Shaping an antibody against a DUF6884 protein

An isoleucine sits on a loop of our target, a greasy side chain between a glutamate and a proline, in a site otherwise rich in charge. The target is a DUF6884 domain-containing protein from Candidatus Nanohalobia, and the binder is an antibody Fv. Every structure and every effect on binding here is computed rather than measured.

The target sequence: MNMRLHITYCSKDKKTGKGEIPAIERYDSSRIREVKELADRKEKDFAILSGKYGLIPSEKPIPEYDKLLRKEDIERLLPEVKKFLKMKKPEKVIYHTKKVEGKRKPYFELIKESCKVEETDFEKRIISQDT

The starting antibody: VH: EVQLQESGPSLVKPSQTLSLTCSVTGDSVTSDYWSWIRKFPGNKLEYMGYISLDGSTYYHPSLKSRISITRDTSKNQYYLQLNSVTTEDTATYYCASYSFNVWGAGTTVTVSS VL: DIVLTQSPATLSVTPGDSVSLSCRASQSVLFSHHWYQQKSHESPRLLIKYASVLESGIPSRFSGSGSGTDFTLSINSVETEDFGMYFCQQRGQRRITFGGGTKLEIK

Backbone model:
């Protein structure tokens, strides 16, 4: 039984290369790795919210790509995020994010709406700014 | 276009070390996770392990005591070493990209005295 | 390990027939399921990724379906070039595994 699913949004910065590598490696982000390590220490599930692919596991092979999630993309990606949630059936989603503003708003809206539709308990958790 | 090519001996004696090379062209050996897979007589495929971007490795637990995957960035190659081979290690060995969309042609290795 | 069971072990068909190949996983792999073709003296070729996504360059007569534990590869109107071995694969965990294969052969 999987009680909690920890999620964070993807990063703009990506490692370069022609092939497909694990999503956790493709995204060049210490934030994503830190949230994964937190989930692993608590023995809880982890997924990345991608502006191109929806919710994906850390081991999914993904290519280098350049796609910012915009508000108009939410309807296209909602089915993919819902599909992931239906398969995982978490009791609660904990979404780790920096302050929700600007370019982060569509990501927050996507996961919040997906959890609402799937009747999944949802908690936003603000990541402290590095000092 | 990414291409992979295996090279190495076709015959190895029991108890020796099997050593294979995969030459990577069209991409850097440090820009992907690179895998070794083998196919036994009888068409059974076994995933052996990979080497990641930073050189860290993953090995199938059944092989962990005998396997080593390494690379040489200056030659753009990565390598398989399998120690203490037996006739049960006779197989066709493939190198492949992490997503398995690119495979080498394969090299058949027979372990026999 | 997640065990993948392919059935049938052998399919004998006439070119033009349509066929379905089955792969069952011992536990859910969600959509982390892939299909490969291997002809005699060739390396494996990726056909279907993520249960249903056709790899670039693969003919549209190939299709994949399923999720979780039950997956199907379909070939609509088999051509003579399609005969060979078909393997399924899961990546639902780091310990990747393959099915035992289905041999598609001419009747």
């Amino acid at each position: 039984m999987n009680m909690r699913l920890h999620i964070t949004y993807c990063s703009k910065d990506k490692k370069t290369g022609k092939g497909e590598i694990p999503a956790i490696e493709r995204y060049d982000s210490s934030r994503i790795r830190e949230v994964k390590e937190l989930a692993d220490r608590k023995e809880k599930d982890f997924a990345i919210l991608s502006g191109k692919y929806g919710l994906i596991p850390s081991e999914k092979p993904i290519p280098e790509y350049d796609k910012l999630l915009r508000k108009e993309d939410i309807e296209r990606l909602l089915p993919e995020v819902k599909k992931f949630l239906k398969m995982k059936k978490p009791e609660k989603v904990i979404y780790h994010t920096k302050k929700v503003e600007g370019k982060r708003k569509p990501y927050f809206e996507l996961i919040k709406e997906s959890c609402k539709v799937e009747e999944t308990d949802f908690e936003k958790r603000i990541i402290s700014q590095d000092t | 276009e990414v291409q992979l090519q295996e090279s190495g001996p076709s015959l190895v004696k029991p108890s020796q070390t099997l050593s294979l090379t995969c030459s990577v062209t069209g991409d850097s050996v440090t820009s992907d996770y690179w895998s070794w897979i083998r196919k036994f007589p009888g068409n059974k495929l076994e995933y052996m392990g990979y080497i990641s971007l930073d050189g860290s490795t993953y090995y199938h637990p059944s092989l962990k005591s005998r396997i080593s995957i390494t690379r040489d960035t200056s030659k753009n190659q990565y390598y398989l070493q399998l120690n203490s081979v037996t006739t049960e290690d006779t197989a066709t060995y493939y190198c492949a990209s992490y997503s398995f969309n690119v495979w080498g042609a394969g090299t058949t290795v027979t372990v026999s005295s | 390990d997640i065990v993948l069971t392919q059935s049938p072990a052998t399919l004998s068909v006439t070119p033009g027939d349509s066929v379905s190949l089955s792969c069952r996983a011992s536990q859910s792999v969600l959509f982390s399921h892939h299909w490969y073709q291997q002809k005699s003296h060739e390396s494996p070729r990726l056909l279907i990724k993520y249960a249903s996504v056709l790899e670039s360059g693969i003919p549209s007569r190939f299709s994949g379906s399923g999720s979780g534990t039950d997956f199907t590869l379909s070939i609509n109107s088999v051509e003579t070039e399609d005969f060979g071995m078909y393997f399924c694969q899961q990546r639902g965990q780091r310990r990747i595994t393959f099915g035992g294969g289905t041999k598609l052969e001419i009747k």

Numbering runs sequentially along each chain. Antibody residues carry VH or VL, and unlabelled residues belong to the target. Each mutant is built on the best design so far, the working design.

We begin with VH Asp32Tyr and VH Tyr98Ser. The aspartate grazes Gly19, Glu20 and our isoleucine, Ile21. VH Tyr98 rests against Ile21, Pro22 and Pro61 and hydrogen-bonds to the side chain and backbone of Glu59. It would seem that the pair leaves predicted affinity far lower. No reliable pose emerges, perhaps because serine cannot span two loops as the ring does.

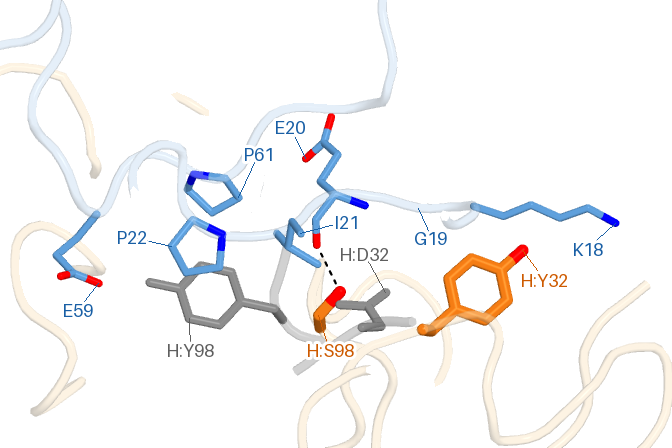
VH Tyr98Ser and VH Asp32Tyr, old side chains gray and new ones orange, with target residues including Ile21, Pro22, Glu59 and Pro61 in blue. In every panel, a dashed line is a polar contact in that particular model; the description keeps to bonds found in a majority of the models.

Next come VH Gly26Asp and VH Ser99Lys. The glycine's backbone hydrogen-bonds to Lys18, and the serine lies against Glu20 and Pro61. Checked in silico, this looks like a large downgrade. The pose is uncertain, but either small residue may occupy a spot with little spare room.

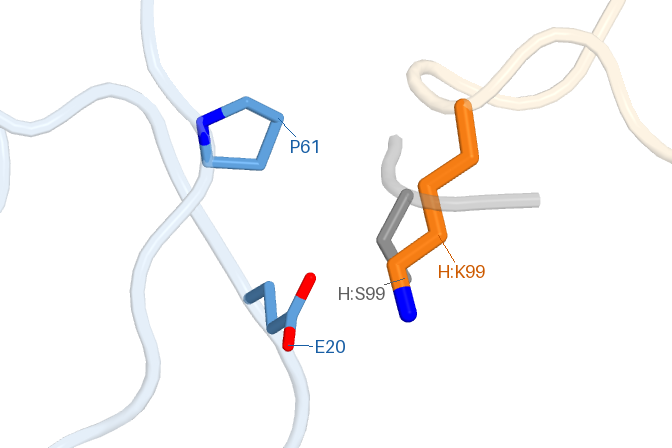
VH Ser99Lys beside Glu20 and Pro61.

VH Tyr98Asn with VH Ser99Gly changes two neighbours that both touch Pro61. The modelled complex is likely far looser than with the working design. There is no trustworthy pose, though the missing ring is a plausible cause.

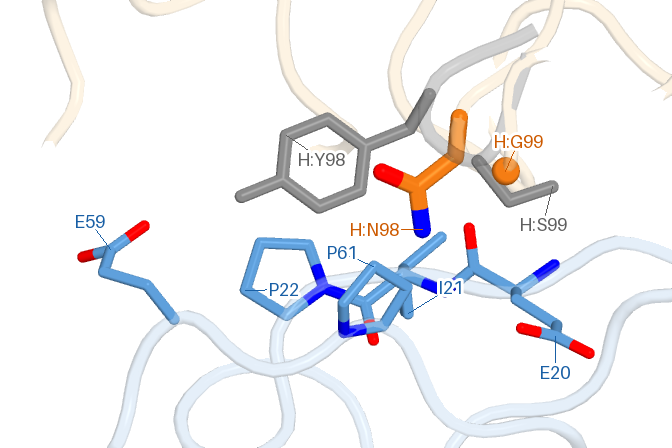
VH Tyr98Asn and VH Ser99Gly laid onto the earlier pose, near Ile21, Glu59 and Pro61.

Now take VH Leu53Gln, VH Ser99Ile and VL Leu30Arg. The VH leucine touches Ile21, the serine Glu20 and Pro61, and the VL leucine Met87. Relative to the working design, this is predicted to be a much poorer binder. It finds no settled position, possibly because two hydrophobic contacts turn polar.

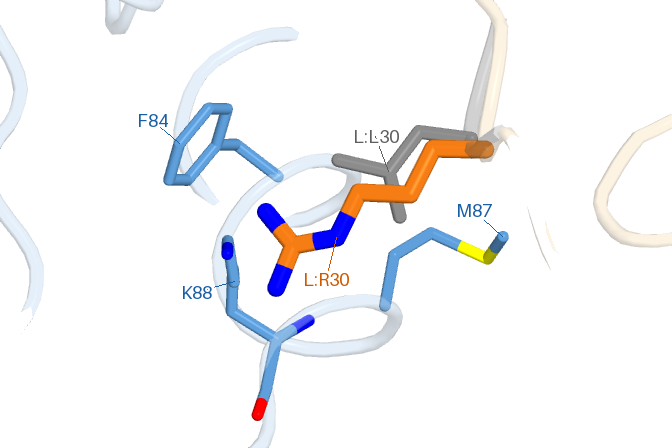
VL Leu30Arg laid onto the earlier pose, near Phe84, Met87 and Lys88.

In VH Ser31Asn, VL Tyr50Arg and VL Arg91Leu, the original serine brushes Gly17 and Ile21, the tyrosine leans on Lys60, and the arginine skims Pro61. The trio appears to leave computed affinity far lower, with no dependable pose. A positive charge facing Lys60 may contribute.

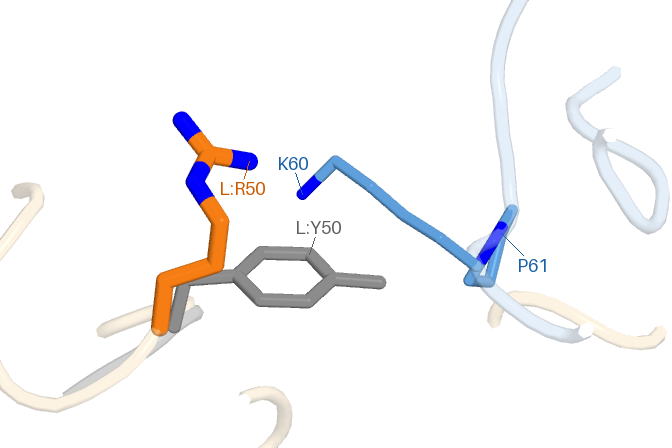
VL Tyr50Arg laid onto the earlier pose, near Lys60 and Pro61.

VH Asp32Gly, VH Tyr98Arg and VL Leu30Phe alter the light touch on Gly19 through Ile21, the ring between the loops, and the contact with Met87. In silico, we get a severe downgrade. The antibody cannot be placed reliably, so contacts offer no explanation.

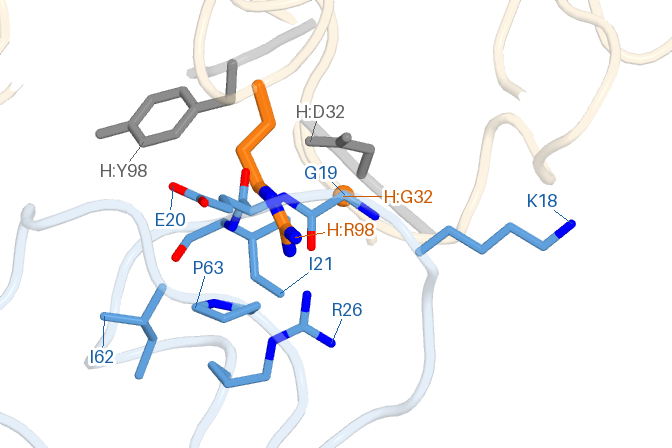
VH Tyr98Arg and VH Asp32Gly laid onto the earlier pose, near Glu20, Ile21 and Arg26.

Consider VH Tyr33Arg with VH Tyr98Phe. The first tyrosine sits against Pro22 and Glu25 and hydrogen-bonds to the latter, while the second bonds to Glu59. The predicted complex is much looser, its geometry unresolved. Arginine might seem a natural partner for Glu25, but any attraction apparently fails to offset losing one ring and both hydroxyls.

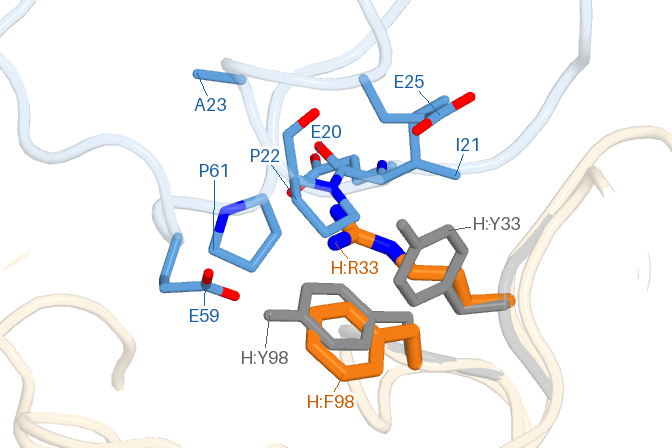
VH Tyr33Arg and VH Tyr98Phe laid onto the earlier pose, near Pro22, Glu25 and Glu59.

Another mutant combines VH Gly26Tyr, VH Tyr33Arg and VL Ser28Ile. The glycine bonds to Lys18, the tyrosine meets Pro22 and Glu25, and the serine just reaches Met87. These mutations make a far poorer predicted binder, without a credible pose. Losing the ring against Pro22 is again a suspect.

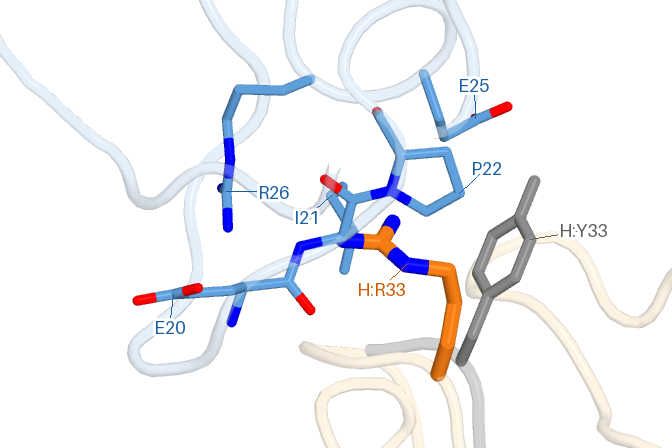
VH Tyr33Arg laid onto the earlier pose, near Pro22, Glu25 and Arg26.

We turn to VL Phe31Asp, VL His33Leu and VL Arg91Asn. The phenylalanine presses on Lys83 and Met87, the histidine has no consistent target contact, and the arginine grazes Pro61. Modelled affinity would seem to end up far lower. No clear pose results, but aspartate is probably a poor partner for methionine.

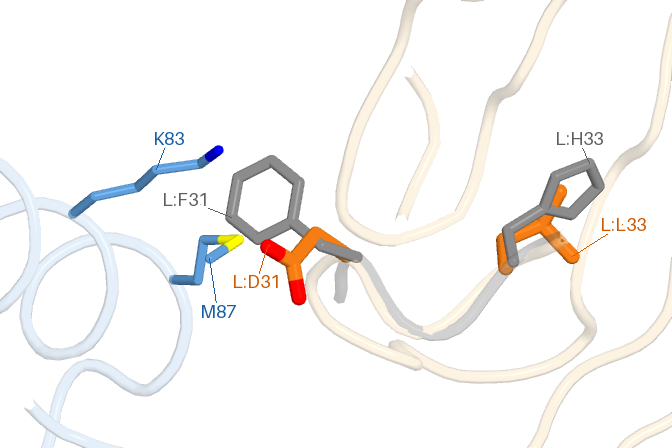
VL Phe31Asp and VL His33Leu, shown with Lys83 and Met87.

VH Ser99Lys and VL Tyr50Asn replace the serine by Glu20 and Pro61 and the ring on Lys60. Computationally, this looks like a major downgrade, with no firm placement. Crowding by the new lysine or loss of the ring could be responsible.

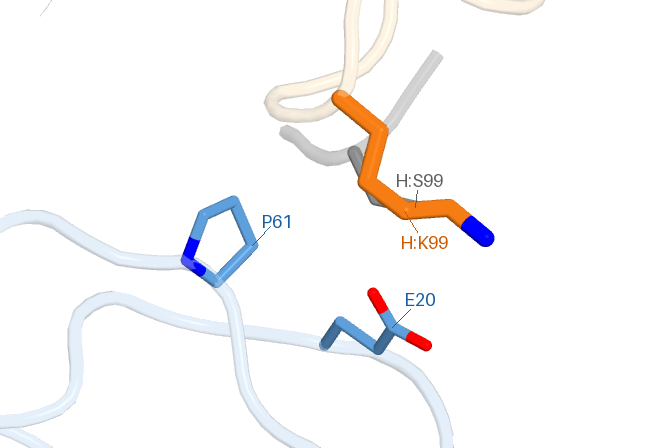
VH Ser99Lys with Glu20 and Pro61.

VH Tyr33Lys and VL Tyr50Lys exchange the rings facing Glu25 and Lys60, respectively. The computed complex is likely far looser. Its arrangement is uncertain, but lysine offers no flat packing surface and could repel Lys60.

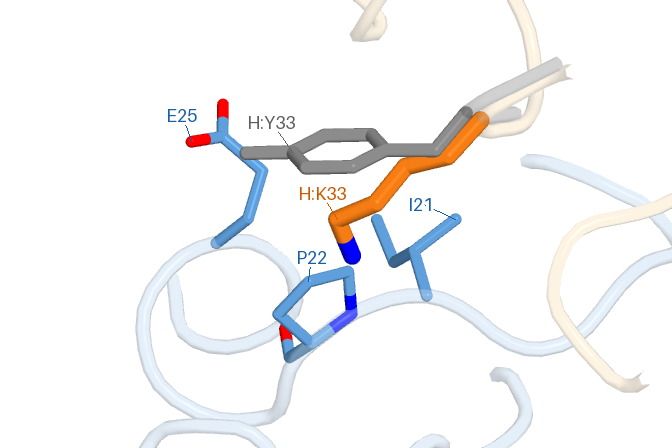
VH Tyr33Lys laid onto the earlier pose, near Ile21, Pro22 and Glu25.

VH Tyr33Asp and VH Tyr98His change both tyrosines touching Pro22. Against the working design, the prediction is a much poorer binder, lacking a convincing pose. Aspartate may repel Glu25, and histidine may fill the tyrosine's space incompletely.

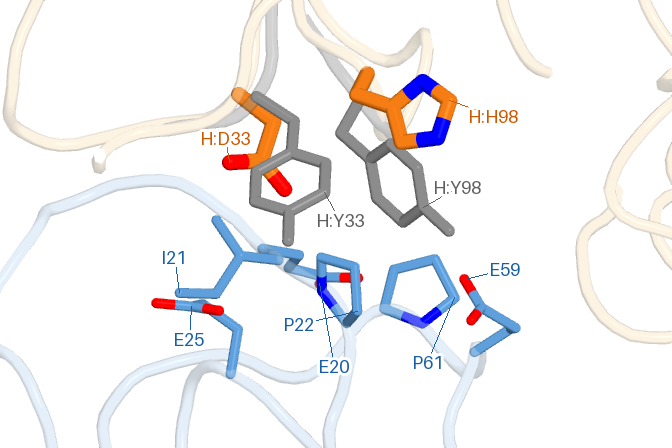
VH Tyr98His and VH Tyr33Asp laid onto the earlier pose, near Pro22, Glu25 and Glu59.

Now take VH Ser56His and VH Ser99Thr. The first serine has no stable target contact, and the second adjoins Glu20 and Pro61. It would seem that the pair leaves predicted affinity lower, so we keep the starting antibody. The histidine finds no steady partner, threonine keeps the serine's contacts, and VH Val2 picks up Lys18. However, VH Tyr98 loses Ile21 and its hydrogen bonds to Glu59. Threonine's extra methyl may nudge its neighbour out of place.

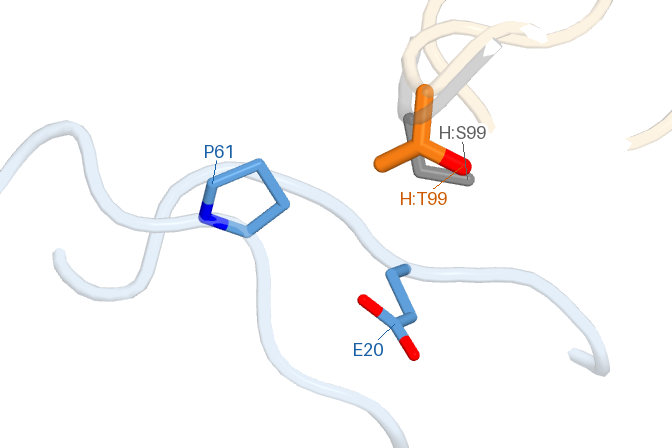
VH Ser99Thr beside Glu20 and Pro61.

VH Asp32Asn and VL Leu30Val replace the aspartate skimming Gly19 through Ile21 and the leucine on Met87. Checked in silico, this looks like an upgrade, and both mutations enter the working design. The asparagine settles against Ile21, while valine touches Met87 and Lys88. VL Phe31 gains Pro57, VL Tyr50 hydrogen-bonds to Lys60, and VL Arg91 reaches Glu59, although VH Tyr98 loses its bond to that glutamate's side chain. Removing a negative charge near Glu20 may help, or the shorter valine may let VL sit closer. We cannot separate the two.

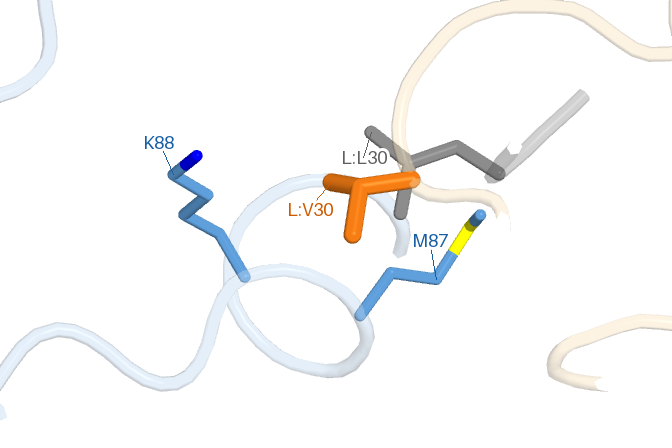
VL Leu30Val beside Met87 and Lys88.

On that background come VH Tyr33Phe, VH Ser99Ala and VL Ser32Met. The tyrosine now rests on Pro22 and Glu25 without a hydrogen bond, the VH serine meets Glu20 and Pro61, and the VL serine has no regular target partner. The modelled complex is likely tighter, and all three mutations are carried forward. Phenylalanine keeps the ring's contacts and adds Ile21, alanine retains Glu20 and Pro61, and methionine reaches Glu59 and Lys60. VL Arg91 lets go of Pro61. Shedding hydroxyls may suit the nonpolar patch, and methionine may cover the carbon stems of the charged residues, but no single mutation can claim the gain.

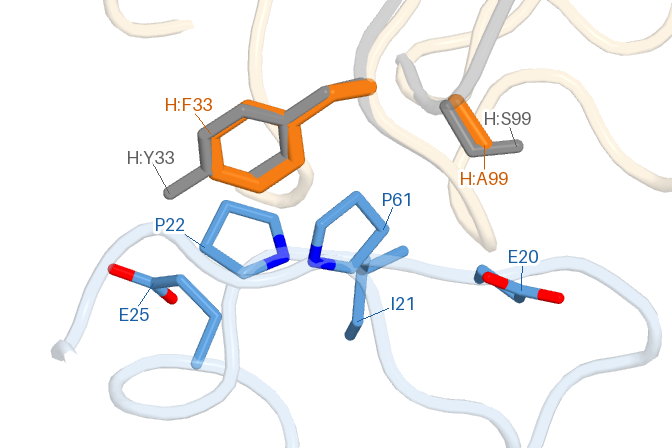
VH Tyr33Phe and VH Ser99Ala among Glu20, Ile21, Pro22, Glu25 and Pro61.

VH Gly26Asp and VH Asn32Phe change the glycine bonded to Lys18 and the asparagine against Ile21. Relative to the working design, the pair makes a far poorer predicted binder and is not kept. The aspartate has no steady target contact, and phenylalanine lies on Gly19 instead of Ile21. VH Ala99 loses Glu20, and VL Met32 loses Glu59. VL Val30 gains Phe84 and VL Phe31 gains Lys60, but VL Arg94 comes near the like-charged Lys36. Such scattered changes suggest that the whole antibody shifts, perhaps from added bulk or a lost backbone anchor.

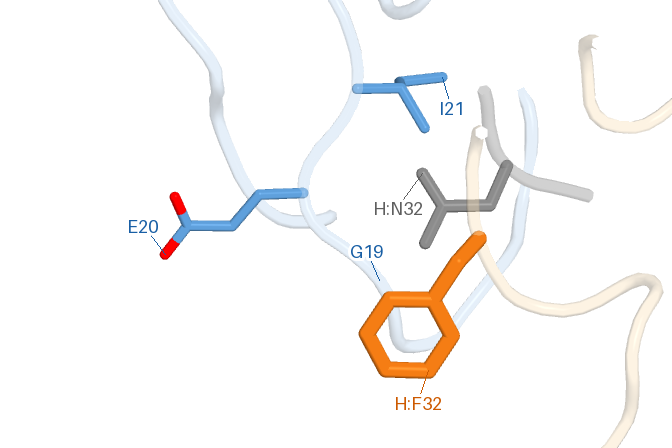
VH Asn32Phe beside Gly19, Glu20 and Ile21.

The best design overall therefore carries VH Asp32Asn, VH Tyr33Phe, VH Ser99Ala, VL Leu30Val and VL Ser32Met. It is predicted to bind far better than the start, with moderate confidence in the modelled interface.

Its sequence: VH: EVQLQESGPSLVKPSQTLSLTCSVTGDSVTSNFWSWIRKFPGNKLEYMGYISLDGSTYYHPSLKSRISITRDTSKNQYYLQLNSVTTEDTATYYCASYAFNVWGAGTTVTVSS VL: DIVLTQSPATLSVTPGDSVSLSCRASQSVVFMHHWYQQKSHESPRLLIKYASVLESGIPSRFSGSGSGTDFTLSINSVETEDFGMYFCQQRGQRRITFGGGTKLEIK

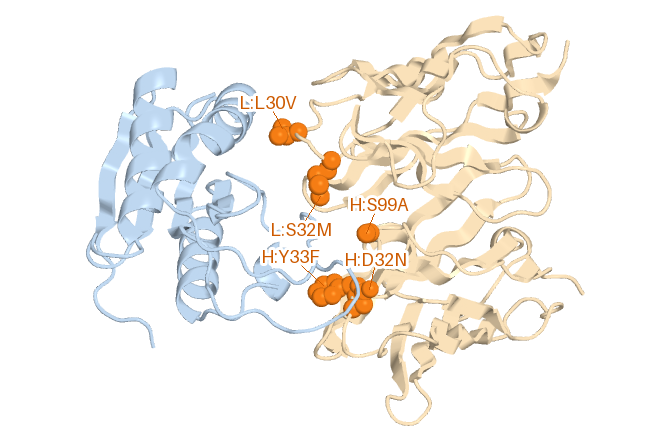
The final complex, target pale blue and antibody pale orange, with side chains that differ from the start as orange spheres.

So what does this target want? The predictions favor aromatic rings over Ile21 and Pro22: phenylalanine at VH 33, and tyrosine at VH 98, which also reaches Pro61 and the Glu59 backbone. Around them, they favor neutral asparagine at VH 32, leucine at VH 53 against Lys15 and Ile21, tiny alanine at VH 99, and glycine at VH 26 bonding to Lys18. On the other side, they favor valine at VL 30 and phenylalanine at VL 31 around Met87, with VL Met32, VL Tyr50 and VL Arg91 along Glu59 and Lys60.

They disfavor trading those rings for charged or small polar residues, enlarging VH 26 or VH 99, and putting a bulky ring at VH 32. Because the mutations always come in groups, each preference is an inference. Together they suggest that this charged surface is better approached with well-fitted packing than with added charges.